Q: What are the two sequences?

A: The target is a DUF3126 domain-containing protein, or one domain of it: MKPAEIQAVQAHLRRLLGTQKLTIRAAQTRNGPVELLVDGETIGTVDRDDEDGEVAYHITISVLSEDLPLN

The starting design is an 81-residue minibinder: SRFEEKMIDAFWDLYEEAQALHGKNSPEAEAVRELLTISYESPEKRRAAVEFAASPEFLRFAEDVRNGNPAPQAVVERLRQ

Q: Where do they meet?

A: The site spans a target helix around P3, A4 and Q7, and a strand and loop from I24 to R30. Binder D9, D13 and E16 form salt bridges with target R30, while binder W12 lies against target Q28, T29 and R30. All structures and binding outcomes here are predictions, with no measurements behind them.

Q: What do E41Q and R46E do to the binder?

A: E41 makes a backbone hydrogen bond to target Q7, and R46 rests on target P3. The pair is predicted to be tolerated, without clear gain, so the starting design stays. Both contacts persist, and binder E46 and E4 form salt bridges with target K2, perhaps offset by binder R33 releasing target A27 and Q28.

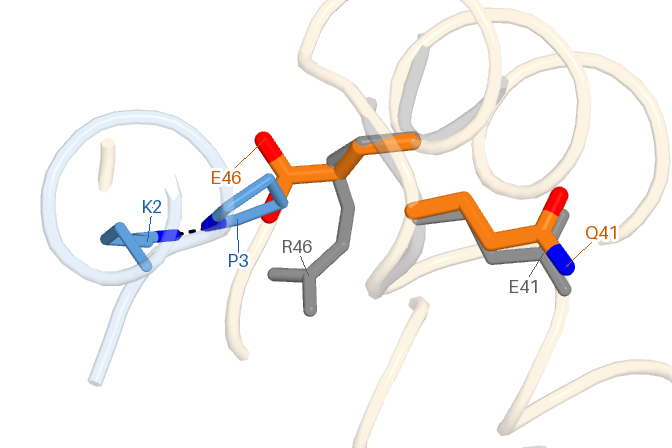
R46E and E41Q near target K2 and P3, with old side chains gray, new ones orange and target residues blue. These views use one predicted model apiece and draw its polar contacts as dashes; the text follows the consensus of the predictions, so the two can differ.

Q: And L59A?

A: L59, in the binder's fourth helix, has no lasting target contact. Predicted affinity is essentially unchanged, and the mutation is not kept. Alanine makes no steady contact either.

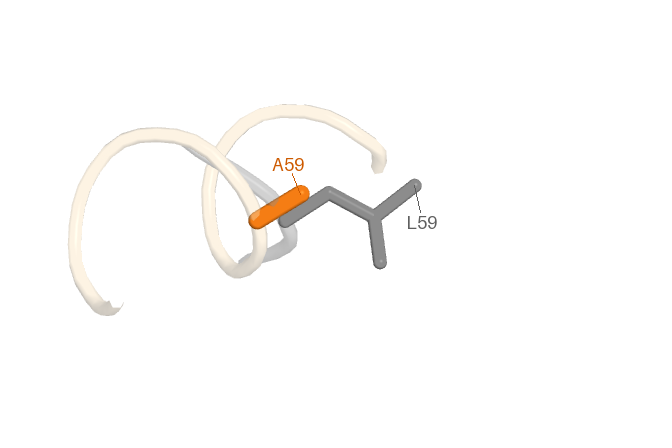
L59A, with no target residue close enough to show.

Q: What about E4Y with Y40F?

A: Binder E4 grazes target K2, and Y40, in the second helix, sits against target A26. Predicted affinity decreases sharply. No reliable binding pose emerges, so the loss of the charge and the loss of the hydroxyl cannot be told apart.

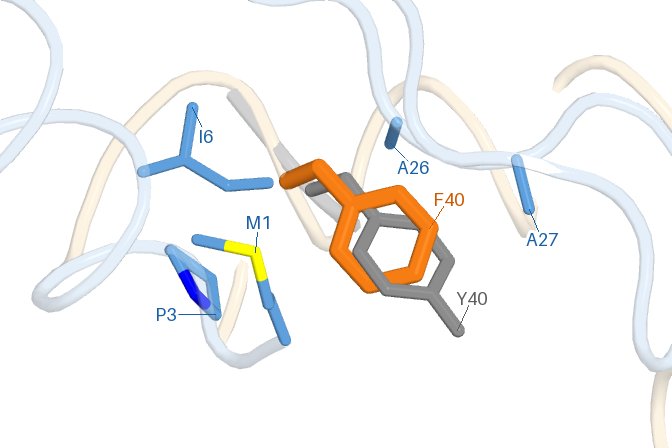
Y40F overlaid on the earlier pose, near target P3, I6 and A26.

Q: How does Y15F fare?

A: Y15, in the binder's first helix, only brushes target Q28. The mutation is predicted to be advantageous and gives the best design so far. F15 still just brushes Q28, while binder Y40 gains target I6 and binder R33 releases target A27 and Q28. Removing the hydroxyl may let the binder settle differently, but the contacts offer no clear explanation.

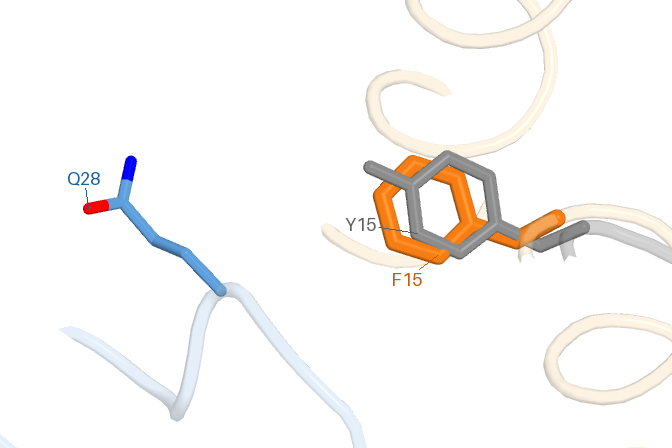
Y15F beside target Q28.

Q: What if K6E and R46L are added?

A: Binder K6 has no steady target contact, and R46, in the third helix, lies on target P3. Predicted affinity increases greatly, and both mutations are carried forward. The pose shifts: binder L46 and I8 pack against P3, binder E5 pairs with target K2, and binder W12 trades target Q28 for A27. Leucine plausibly suits proline's nonpolar ring, and shedding positive charge may help against a site rich in lysine and arginine. Neither mutation can be credited alone.

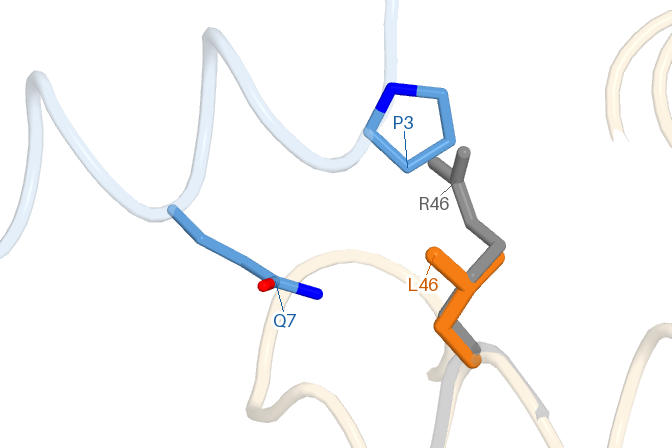
R46L near target P3 and Q7, with the old binder overlaid on the new pose.

Q: From there, what about D13N and E41I?

A: Binder D13 has its salt bridge with target R30, and E41 now only skims target Q10. The combination is predicted to be highly damaging. N13 keeps a hydrogen bond to R30, I41 makes a backbone hydrogen bond to target Q7, and binder F15 and Q19 lose their hold on target Q28. Removing two acids may weaken attraction to this positive surface.

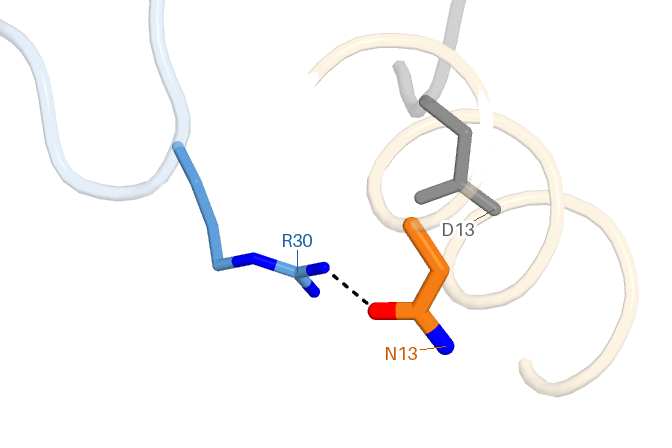
D13N beside target R30.

Q: What happens with R33I and Y40V?

A: In the best design so far, binder R33 lies along target R25, A26 and Q28, hydrogen-bonds to the A26 backbone and forms a salt bridge with target E35, despite the like charge of R25. Binder Y40 packs against target P3, I6, I24, R25 and A26. Predicted affinity decreases steeply. I33 retains only Q28, and V40 loses I24 and R25. These branched side chains probably lack the reach, and isoleucine cannot supply arginine's polar bonds.

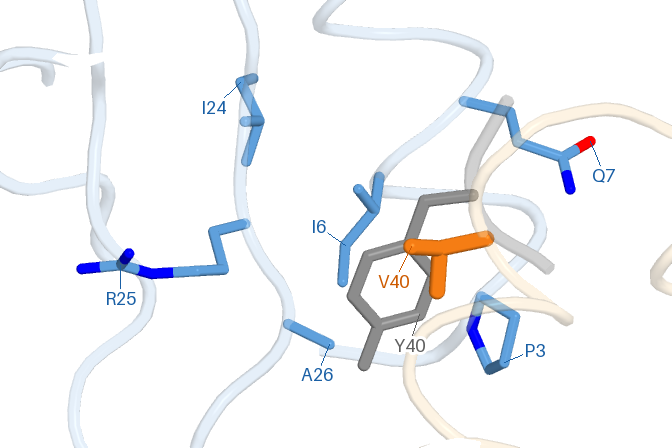
Y40V among target P3, I6, I24, R25 and A26.

Q: And R33G with S42A?

A: Binder R33 ties target A26 to E35, and S42, in a loop, makes a backbone hydrogen bond to target Q7. This variant is predicted to be severely damaging. A42 preserves its bond, whereas G33 has no lasting contact. That points toward the missing arginine, though glycine may also loosen the helix.

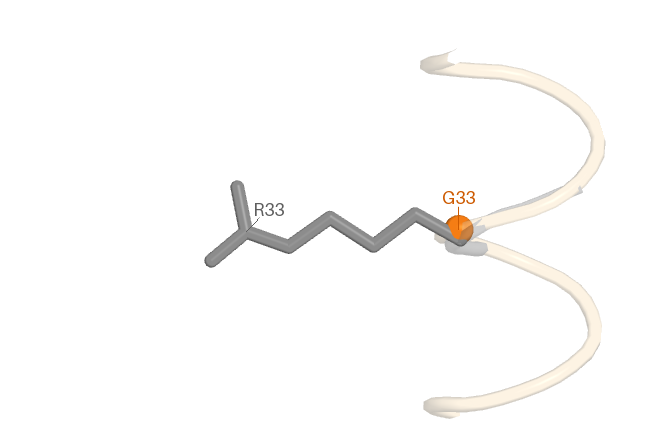
R33G, with the old binder overlaid on the new pose and no target residue near enough to draw.

Q: What about K24H with R33E?

A: Binder K24, in a loop, grazes target Q28, and R33 sits between target R25 and E35. A large decrease in affinity is predicted. Neither new residue holds a steady contact. Glutamate could in principle pair with R25, but no such bridge appears, and E35 may repel it.

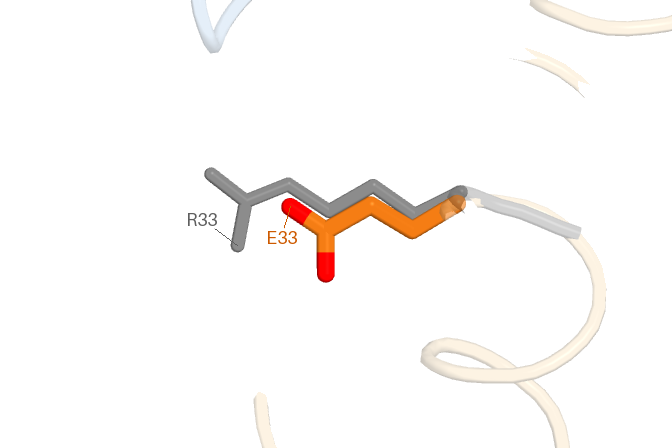
R33E, with the old binder overlaid on the new pose and no target residue within drawing range.

Q: How about R33Q and Y40K?

A: Binder R33 and Y40 both bear on target R25 and A26. Replacing them is predicted to be very damaging, and no dependable pose remains. Glutamine cannot form the salt bridge to target E35, and lysine probably fits poorly where a ring covered nonpolar residues.

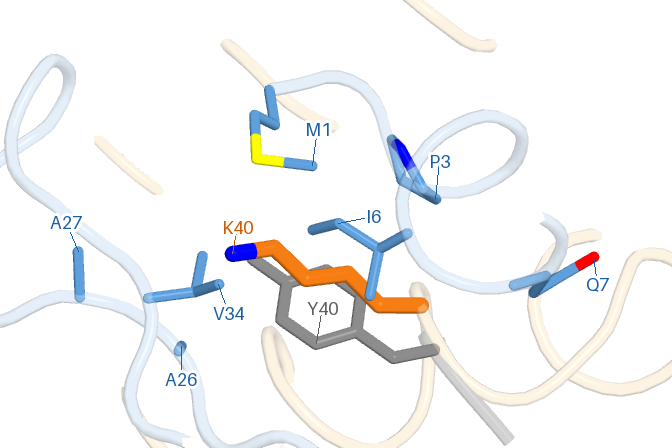
Y40K overlaid on the earlier pose, near target P3, I6 and A26.

Q: What does R33V do alone?

A: It replaces the binder arginine that reaches target R25, A26, Q28 and E35. Predicted affinity decreases drastically, with no trustworthy pose. This single mutation shows that position 33 matters by itself, presumably because valine offers neither length nor a charged, hydrogen-bonding tip.

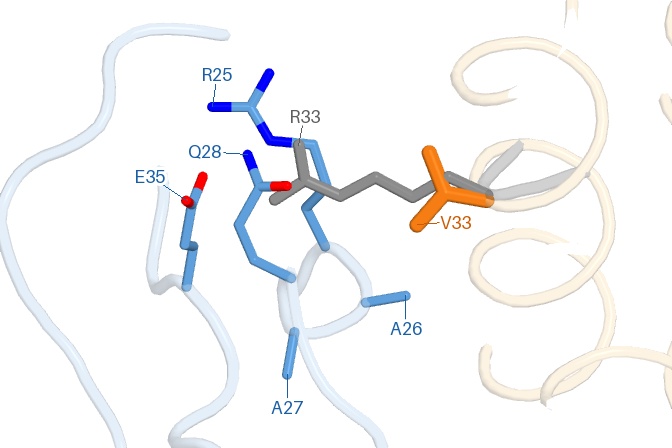
R33V overlaid on the earlier pose, near target R25, A26, Q28 and E35.

Q: And F15Y with Y40K?

A: Binder F15 now rests on target Q28, and Y40 spans the target helix and strand. The pair is predicted to be strongly damaging. The binder's placement becomes uncertain. Undoing Y15F and burying a charge near target I6 could each contribute.

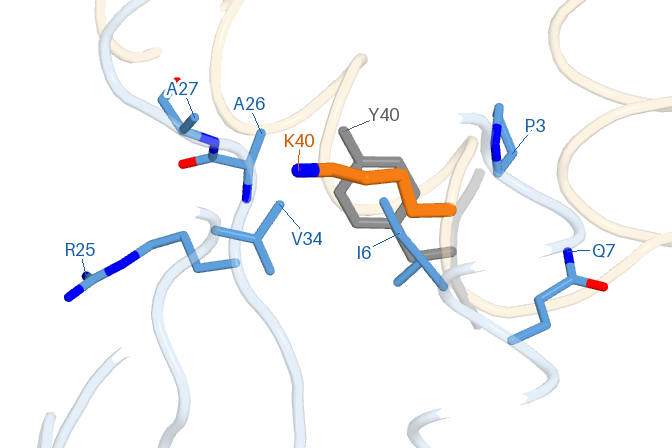
Y40K overlaid on the earlier pose, beside target P3, I6, R25 and A26.

Q: What comes of E41R?

A: Binder E41 makes only glancing contact with target Q10. Predicted affinity decreases a great deal. R41 gains a backbone hydrogen bond to target Q7, but binder W12 loses target A27, and binder F15 and Q19 lose target Q28. Charge reversal may disturb this pose, although glutamine was tolerated here, alongside R46E, in the starting design.

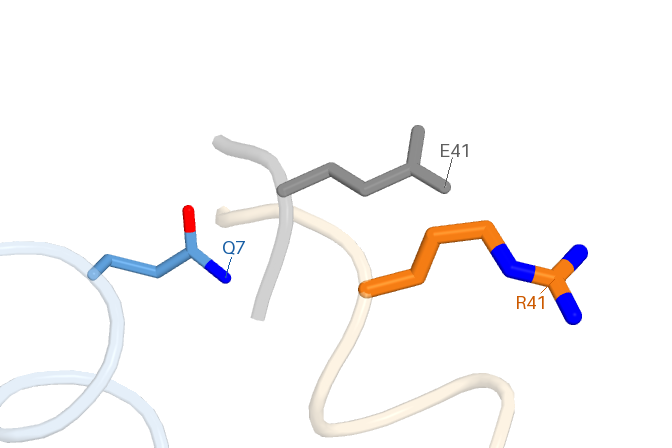
E41R beside target Q7.

Q: What about L36S and P43I?

A: Binder L36 lightly touches target A26, and P43 lightly touches target Q7. Together the mutations are predicted to be highly damaging. S36 loses its contact, I43 makes a backbone hydrogen bond to Q7, and binder F15 and Q19 again release target Q28. The original residues may help shape the binder more than they grip the target.

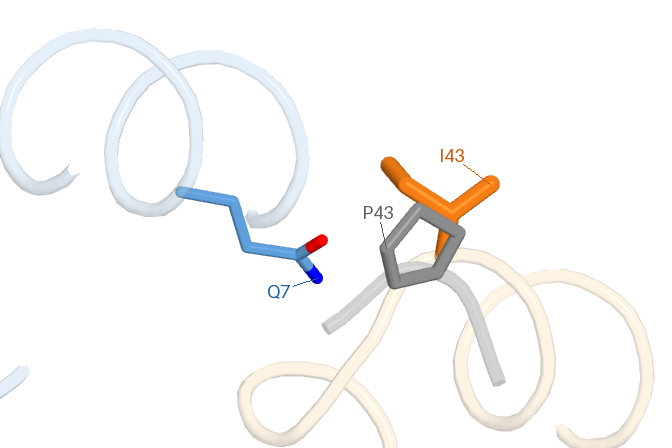
P43I beside target Q7.

Q: And F15Y with F52M?

A: Binder F15 packs against target Q28, while F52, in the third helix, has no lasting target contact. Affinity is predicted to decrease substantially. Y15 merely grazes Q28, binder Q19 loses its bond there, and M52 makes no steady contact. This fits the earlier preference for phenylalanine at 15, but F52M could also disturb the binder's own packing.

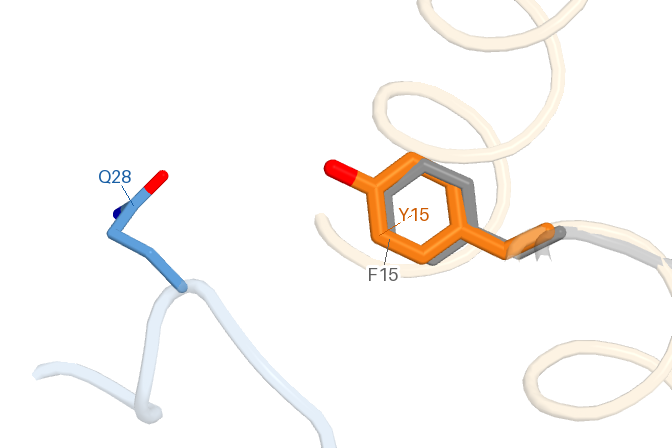
F15Y beside target Q28, with the old binder overlaid on the new pose.

Q: What do E5D and A10R do?

A: Binder E5 forms a salt bridge with target K2, and A10 has no steady partner on the target. Predicted affinity increases, making this the best design so far. D5 keeps the bridge and R10 gains no lasting contact. The shorter acid might hold K2 more firmly, but the contacts do not explain the gain.

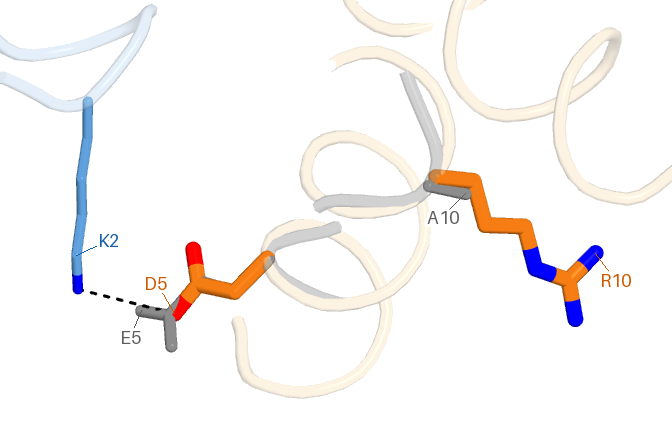
E5D and A10R, with target K2.

Q: On that design, what about W12Y and P43S?

A: Binder W12 lies against target A27, T29 and R30, and P43 brushes target Q7. The variant is predicted to be severely damaging, leaving no reliable pose. Tyrosine's smaller ring may cover the loop less well, though losing the proline could matter too.

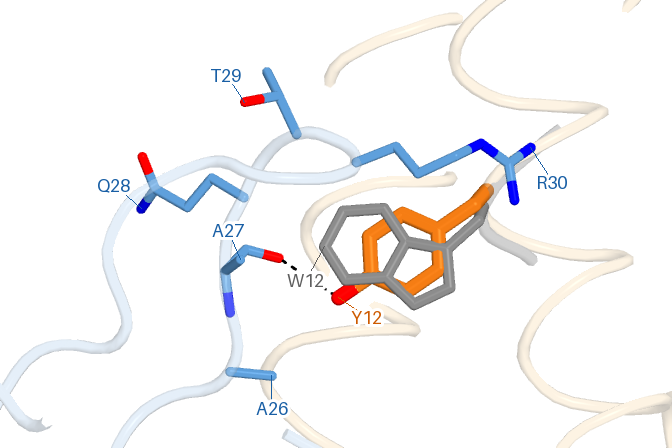
W12Y near target A27, Q28, T29 and R30.

Q: And D5E with R33K?

A: Binder D5 pairs with target K2, and R33 with target E35. Predicted affinity decreases sharply. E5 keeps its bridge, but K33 loses E35, R25 and A26, instead touching target Q28 and the A27 backbone. Since E5 served in earlier designs, lysine is the likelier cause: positive charge seems insufficient without arginine's broad, hydrogen-bonding guanidinium group.

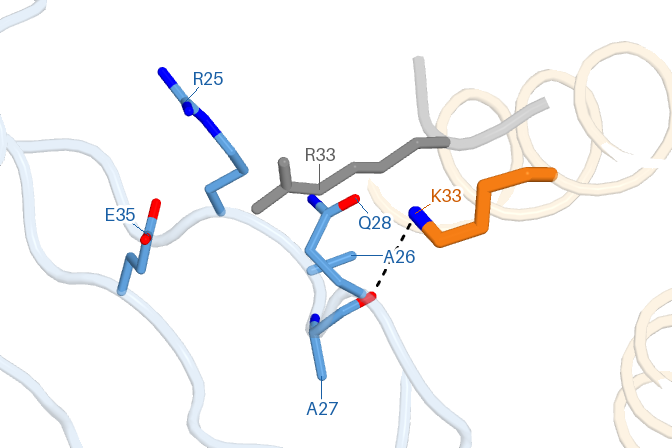
R33K near target R25, A26, A27, Q28 and E35.

Q: Which design is best overall?

A: The one carrying E5D, K6E, A10R, Y15F and R46L. Its predicted affinity is far above the start's, and its interface is modelled with confidence: SRFEDEMIDRFWDLFEEAQALHGKNSPEAEAVRELLTISYESPEKLRAAVEFAASPEFLRFAEDVRNGNPAPQAVVERLRQ

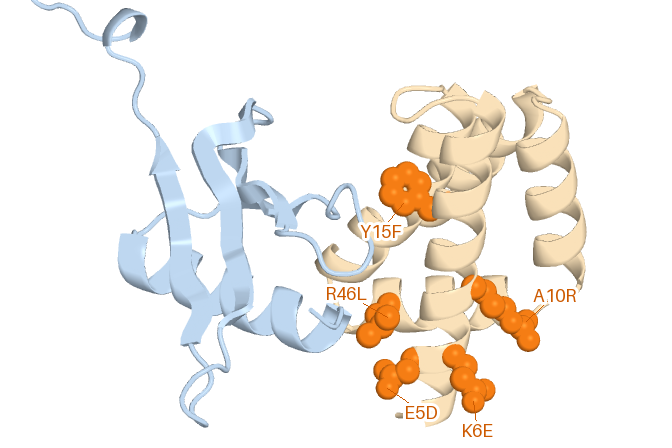
The final complex, with the target pale blue, the binder pale orange and the changed side chains as orange spheres.

Q: What does this target want from a binder?

A: The predictions favor acids facing its positive residues: binder D5 for target K2, and binder D9, D13 and E16 for target R30. Along the target loop, they favor tryptophan at binder position 12, with phenylalanine at 15 and a hydrogen bond from Q19 holding target Q28.

Binder position 33 appears to need arginine, linking the target's A26 backbone and E35. A large aromatic, binder Y40, covers target P3, I6 and the strand, while nonpolar binder I8 and L46 enclose P3. Backbone hydrogen bonds tie binder S39 and S42 to target Q7.

The predictions argue against replacing binder R33, even with lysine, and against arginine at 41 or tyrosine at 15. Shrinking W12, replacing Y40 or neutralizing D13 also looks risky, though those changes appear only in pairs.